Binder variants against a C1q domain-containing protein from Bacillaceae

Target, C1q domain-containing protein: MDYPCPQTQCFPIPEPIFLPQSAFRAVNNSFEQRVTANLPLSPVQFPDVEFDLNNEYNPVTSTFIPKQNGIYSLIASVNFGPDIISNYRVLIIIQVNGVTTVGDNDFFGDIPIGDATSVSAILPLASGDEVNVAVISSTDGVLFVNPAAIHFQAAIFPFTGITSSMTNNASRSNSFSSQKF

Starting minibinder: RKQYEEAEAPELAQKFLRRMARERGEDPDAPLPNDDLHDATFAVVFPDRVNDPSFSIADLEAFLAEQ

A model of the two together, with the target as the first chain:
């Protein structure tokens, strides 16, 4: 008698759900981008894809479009240099469906090498959301060509749960739909 | 709290600062200092995140509620 599970009366252990991997990293190693004081640069361009595990980033539009609902870590960074060395401010924004969602605003002194301004957030996203980056500076300048300081990237938090297909068994009657965020 | 598009926020910030200038008896059409416009723009999109602004956050919030 070979138990615990050679017989039809054993409870099956639910199979874990392995959602597709979802992560991308895009940088700018291609061209400078002009910033006019207090006019948004939107979207900021990150044309150079380092990786995109689920084909969710469009480098032509510089837009991340998740294929699945989930909790995502998002990171954006730019490297700005003013035309005239002065004190200034830079606001970086992650926007979802064109709406300003999170951002960071940094103050910079009169330094000759410019700045790096970044924002990170953990956000719920739905499949088909359009996620991109905007920048507003208080002074005229450029976003440099600097892949180390100019990147846009995301990764989904892993989901390991019980699939709703297991809820058709008598052991659990509740069906859980795919997690929606 | 209302969310704004990126182009909308600078426009609202500009309208607000010009209104405040008018209420102080100043020229509302005078050029706005870029730092003031930036700080107001930041406060439109992320209120209560601006330190030491040249304007009242409460006045900005009242202005935005009228829009």
């Amino acid at each position: 008698m070979d138990y615990p599970c050679p017989q039809t009366q054993c409870f099956p252990i639910p199979e874990p759900i392995f959602l597709p991997q979802s992560a991308f990293r895009a940088v700018n190693n291609s061209f400078e981008q002009r910033v006019t004081a207090n006019l948004p640069l939107s979207p900021v361009q990150f044309p150079d894809v380092e990786f995109d595990l689920n084909n969710e980033y469009n480098p032509v539009t510089s837009t991340f479009i998740p294929k699945q609902n989930g909790i995502y870590s998002l990171i954006a960074s730019v490297n700005f240099g003013p035309d005239i060395i002065s004190n200034y401010r830079v606001l970086i924004i992650i926007q979802v469906n064109g709406v300003t969602t999170v951002g960071d605003n940094d103050f910079f002194g009169d330094i000759p090498i410019g700045d790096a301004t970044s924002v990170s957030a953990i956000l719920p996203l739905a499949s088909g959301d359009e996620v991109n980056v905007a920048v507003i500076s208080s002074t005229d300048g450029v976003l440099f060509v600097n892949p180390a300081a100019i990147h846009f990237q995301a990764a989904i938090f892993p989901f390991t749960g019980i699939t709703s297909s297991m809820t058709n068994n008598a052991s659990r009657s509740n069906s859980f739909s795919s997690q929606k965020f | 709290r209302k969310q704004y598009e990126e182009a909308e926020a600078p426009e609202l910030a500009q309208k607000f600062l010009r209104r405040m200038a008018r209420e102080r008896g100043e020229d509302p059409d005078a050029p706005l200092p870029n730092d003031d416009l930036h700080d107001a723009t930041f406060a439109v999109v992320f209120p209560d995140r601006v330190n030491d602004p040249s304007f009242s956050i409460a006045d900005l919030e009242a202005f935005l509620a009228e829009q």

All structures and outcomes here are computed predictions, with no experimental check.

Round 1 tries F42T. In the binder's second helix, F42 rests against target L91 and N105. The variant comes out behind the starting design in the prediction and cannot be placed reliably on the target. In this background, the interface probably depends on the nonpolar surface of the ring, which threonine only partly replaces.

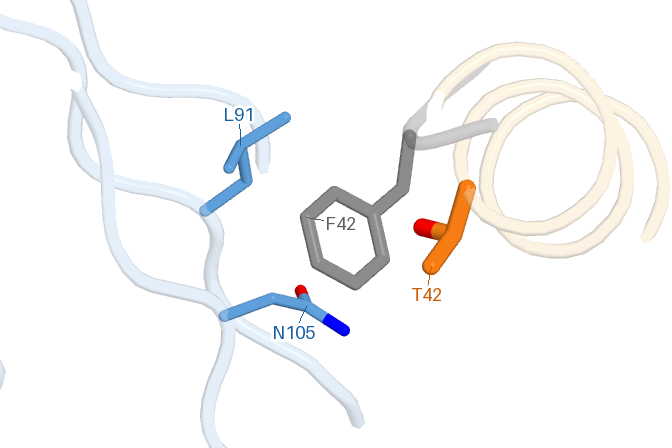
F42T overlaid on the earlier pose, with the old side chain in gray, the new one in orange, and target L91 and N105 in blue. Dashes in these pictures mark polar contacts in a single prediction; the discussion ignores those that don't recur across predictions.

Round 2 tests F42S+V45Y, changing the contact with target L91 and N105 along with binder V45, which touches target T100. The pair is predicted to destabilize the complex, and no dependable binding arrangement emerges. Serine may cover too little of L91, or tyrosine may crowd T100, but the two effects cannot be separated.

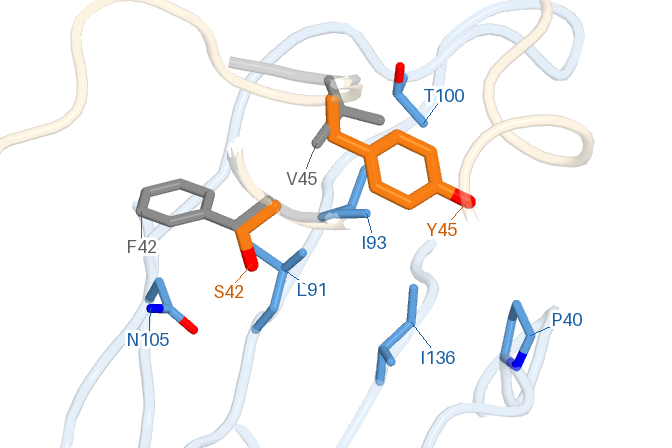
F42S+V45Y overlaid on the earlier pose, near target L91, I93, T100 and N105.

Round 3 makes N34Y+D39K in the second helix. Binder N34 hydrogen bonds to target N38, and binder D39 forms a salt bridge with target R89. The prediction puts the variant behind, so the starting design remains the running best. The new contacts are uncertain, but a lysine facing R89 would plausibly turn attraction into repulsion. The bulky tyrosine may also contribute.

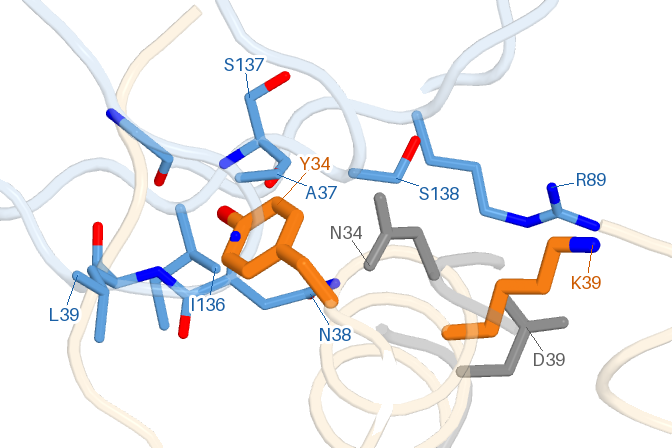
N34Y+D39K overlaid on the earlier pose, near target N38, R89 and S138.

Round 4 tries R49Q at a binder loop residue that only grazes target G103 and D104. It comes out ahead in the prediction and becomes the running best. Q49 just brushes G103, so the contacts do not explain the gain. A shorter, neutral side chain may simply be easier to accommodate beside this strand.

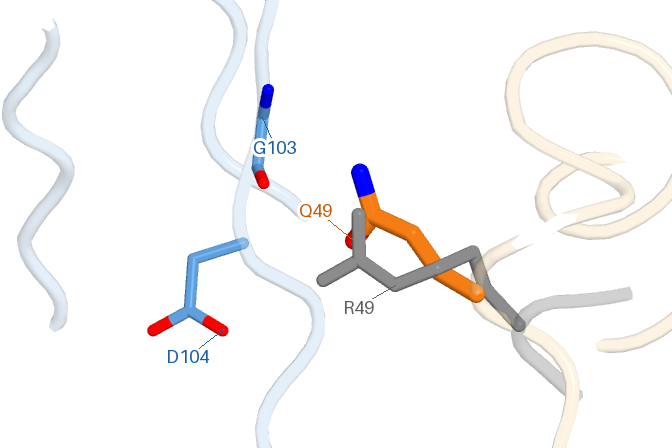
R49Q beside target G103 and D104.

Round 5 applies F42T to the design carrying Q49, where binder F42 still lies against target L91 and N105. The mutation is predicted to destabilize the complex greatly and is dropped. The binder has no well-defined placement, which suggests that this design also relies on the ring.

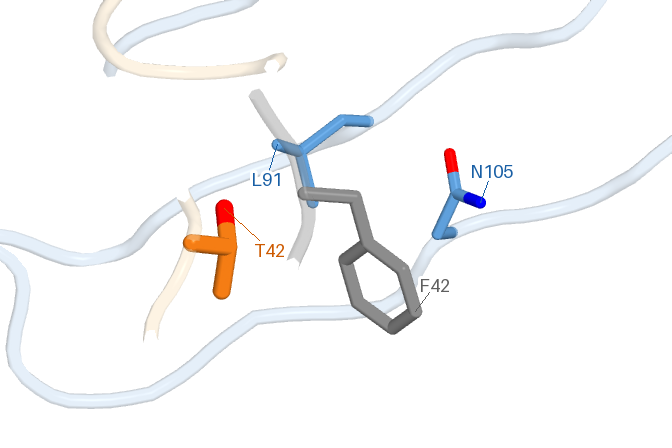
F42T overlaid on the earlier pose, with target L91 and N105.

Round 6 tests D35L+L37H in the second helix. Binder D35 makes a salt bridge with target R89 and a hydrogen bond to target S138, while binder L37 leans on target N38. The variant falls far behind in the prediction, with no trustworthy geometry. Leucine cannot reproduce either polar interaction of the aspartate, and histidine may fit poorly against N38. Either could account for the loss.

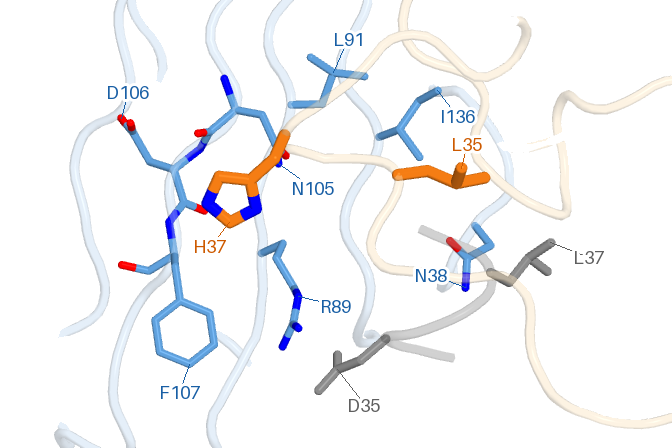
D35L+L37H overlaid on the earlier pose, near target N38, R89, L91 and N105.

Round 7 tries D35P alone, replacing the same partner of target R89 and S138. A large destabilization is predicted, and the binder's position is again unresolved. Losing the carboxylate is a likely cause, shared with the previous round, although proline may also distort the helix.

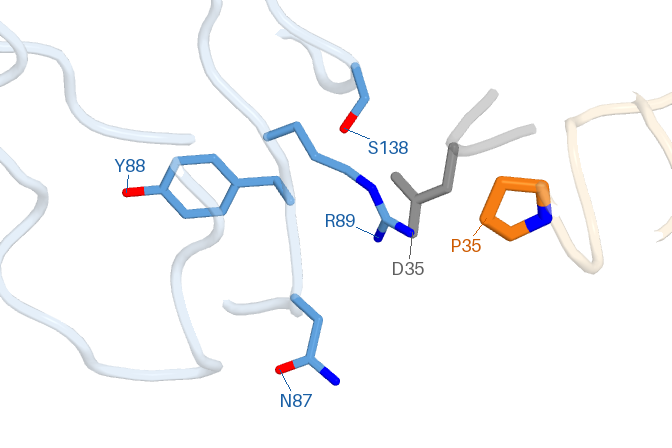
D35P overlaid on the earlier pose, with target N87, Y88, R89 and S138.

Round 8 moves to the first helix with E6L. Binder E6 touches target P40 and S42 and hydrogen bonds to the latter. The mutation is predicted to stabilize the complex and joins Q49 in the running best. L6 gives up S42, keeps P40 and reaches target I93. Burying leucine against these nonpolar side chains probably outweighs the lost hydrogen bond.

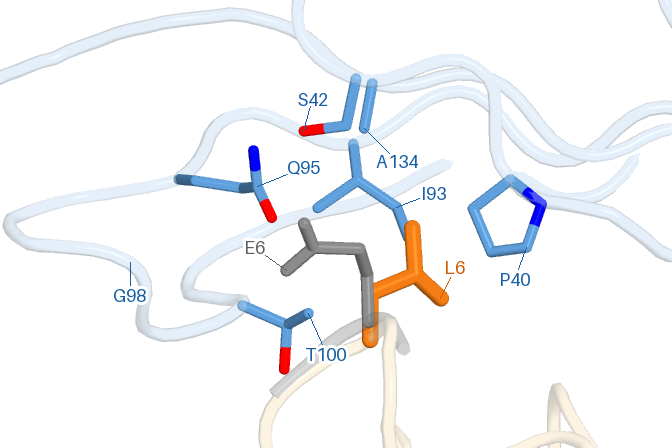
E6L among target residues including P40, S42 and I93.

Round 9 tests A7D+P10V in the same helix. Binder A7 has no consistent target contact, and binder P10 sits against target P40. The pair comes out far ahead in the prediction and is carried forward. V10 keeps the P40 contact, D7 only skims that residue, and binder Y4 regains a backbone hydrogen bond with target T100 that the starting design had. Removing a proline may let the helix form more regularly and position the preceding loop, though neither mutation is tested alone.

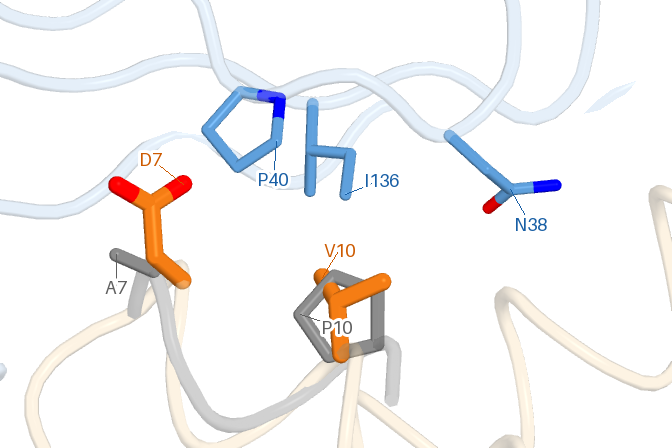
A7D+P10V with target N38, P40 and I136.

Round 10 makes F42T+N51E. Binder F42 contacts target L91 and N105, while N51, in a binder loop, has no lasting partner on the target. The prediction places the pair ahead, and both mutations enter the running best. T42 retains both contacts, and E51 lightly touches target F107. Elsewhere, binder D39 settles against target R89, binder Q49 hydrogen bonds to the backbone of target G103, and binder H38 shifts its hydrogen bond from target N105 to the backbone of target I136.

F42T alone falls behind in two earlier backgrounds, so context appears to matter. The revised first helix may make the ring dispensable, or E51 may compensate for its loss. The result does not show that threonine itself is an improvement.

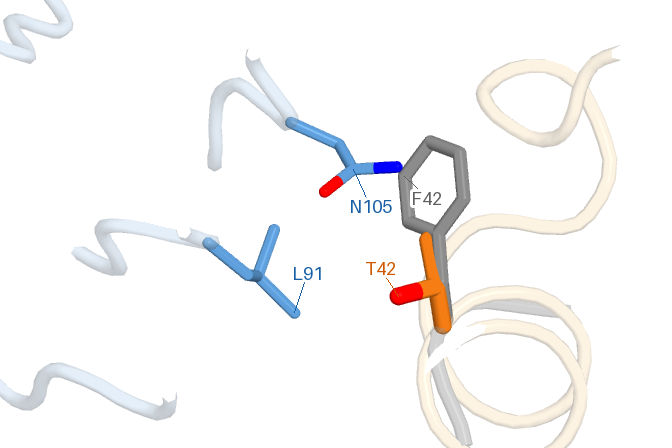
The F42T mutation of this pair, with target L91 and N105.

Round 11 tries L6F, where binder L6 now nestles against target P40, I93 and I136. The variant comes out behind in the prediction, and L6 stays. F6 keeps those neighbors and adds target L91, T100, A134 and V135, while the hydrogen bond from binder H38 moves from the I136 backbone back to target N105. The ring touches more of the target, but its bulk may nudge the rest of the interface out of place.

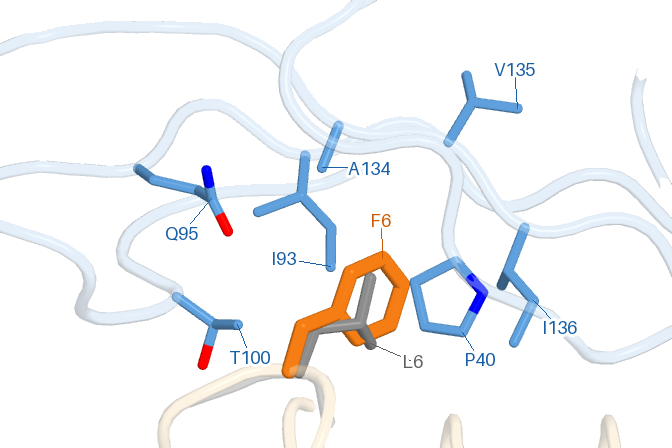
L6F among target residues including P40, I93, A134 and I136.

Round 12 tests N34E+F46L. Binder N34 hydrogen bonds to target N38, and the binder loop residue F46 spreads across target L91, I93 and the strand from T100 to G103. The pair is predicted to destabilize the complex severely, leaving no reliable placement. Leucine may be too small to cover that broad patch, although the new charge at position 34 could also be responsible.

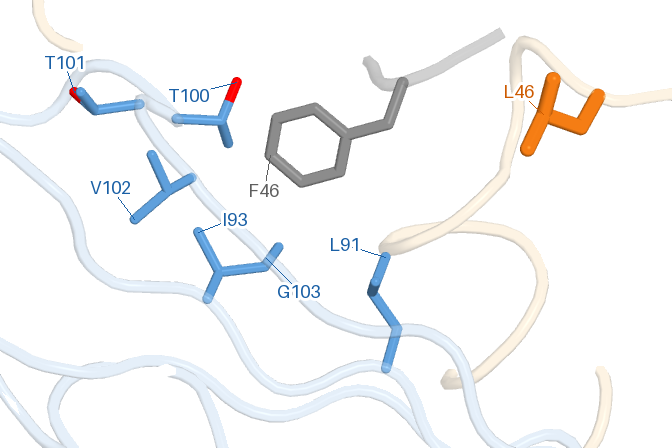
The F46L mutation overlaid on the earlier pose, with target L91, I93 and T100 to G103.

Round 13 makes E5H at a binder loop position in faint contact with target G98 and T100. The variant comes out about level in the prediction, and the running best keeps E5. H5 lies against G98 and hydrogen bonds to its backbone, while binder Q49 and E51 gain contact with target D104 and F107, respectively. These additions may be too peripheral to matter.

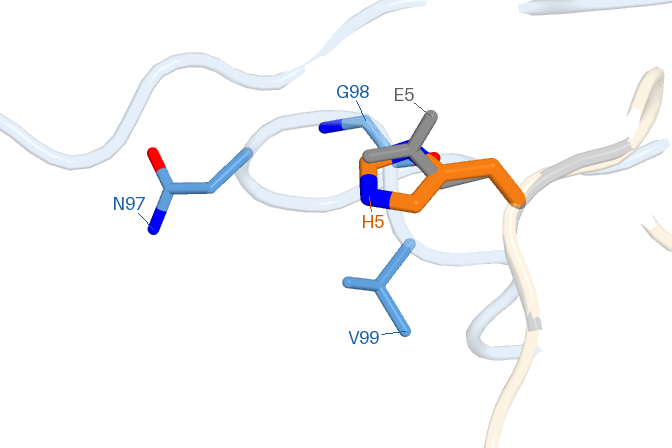
E5H beside target N97, G98 and V99.

Round 14 tries L37A, changing the binder residue that rests on target N38. The prediction leaves it far behind, without a credible bound arrangement. That contact alone hardly explains so large a loss. Leucine may shelter the hydrogen bonds around N38 or support the binder's own fold, either of which would also fit round 6.

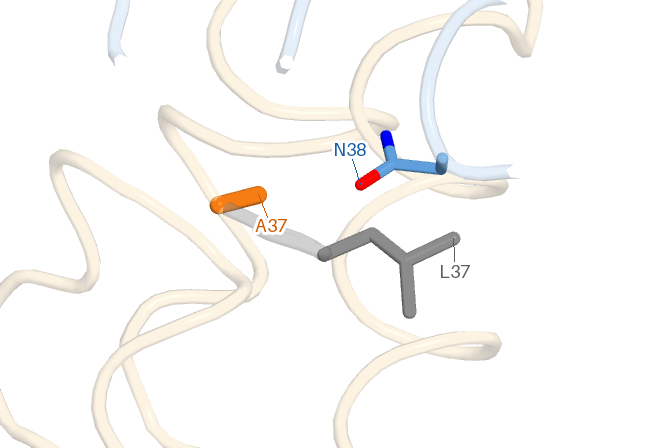
L37A overlaid on the earlier pose, with target N38.

Round 15 tests N34A+T42V. Binder N34 hydrogen bonds to target N38 through both side chain and backbone, and binder T42 touches target L91 and N105. Predicted stability is essentially unchanged, so the running best stands. A34 keeps the backbone bond, V42 keeps both contacts, and the hydrogen bond from binder H38 switches from target I136 to N105. Unless the mutations offset each other, neither the N34 amide nor the T42 hydroxyl seems essential.

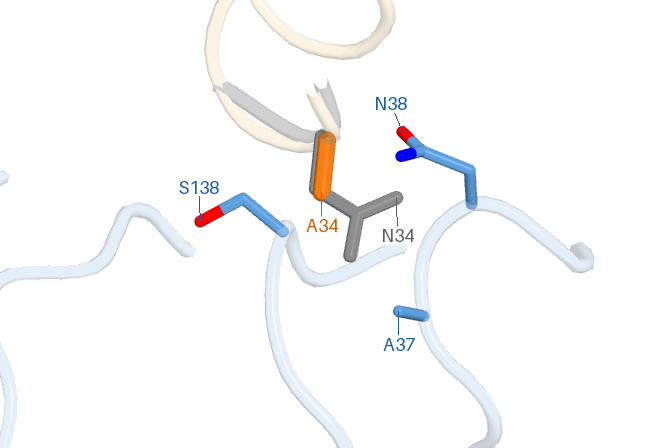
The N34A mutation of this pair, with target A37, N38 and S138.

The best design overall carries E6L+A7D+P10V+F42T+R49Q+N51E. It comes out far ahead of the starting design in the prediction, with a confidently modelled interface.

Final sequence: RKQYELDEAVELAQKFLRRMARERGEDPDAPLPNDDLHDATTAVVFPDQVEDPSFSIADLEAFLAEQ

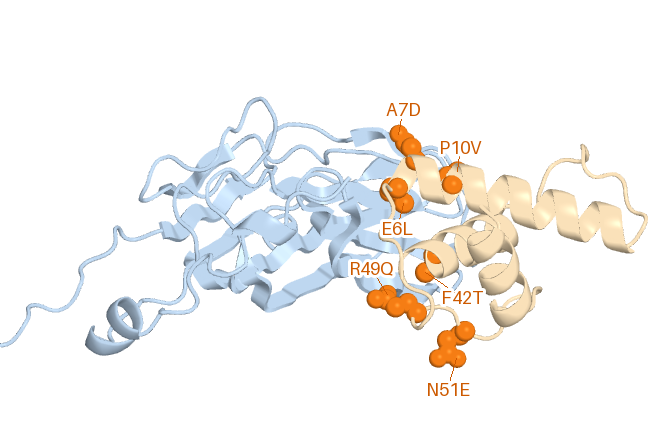
The whole final complex, with the target in pale blue, the binder in pale orange and the side chains that differ from the start as orange spheres.

Against this target, the predictions favor a binder that covers the nonpolar surface around target P40, L91, I93 and I136 with well-sized side chains. Leucine at binder position 6 does better than glutamate or phenylalanine, V10 is favored together with D7, and F46 spans the patch beside L91 and I93. Position 42 can be a small, branched threonine or valine in the final background, although earlier backgrounds prefer phenylalanine to threonine.

On the polar side, the favored design places acidic D35 and D39 at target R89, H38 among target R89, L91 and I136, and a neutral Q49 by the backbone of target G103 and N105. Target N38 is met by the backbone of binder position 34 and the side chain of L37, while binder Y4 pairs its backbone with target T100. The predictions argue against removing the acids facing R89, shortening L37, or enlarging position 6 merely to add contacts. Shrinking F46 also looks risky, though that evidence comes from a double mutation.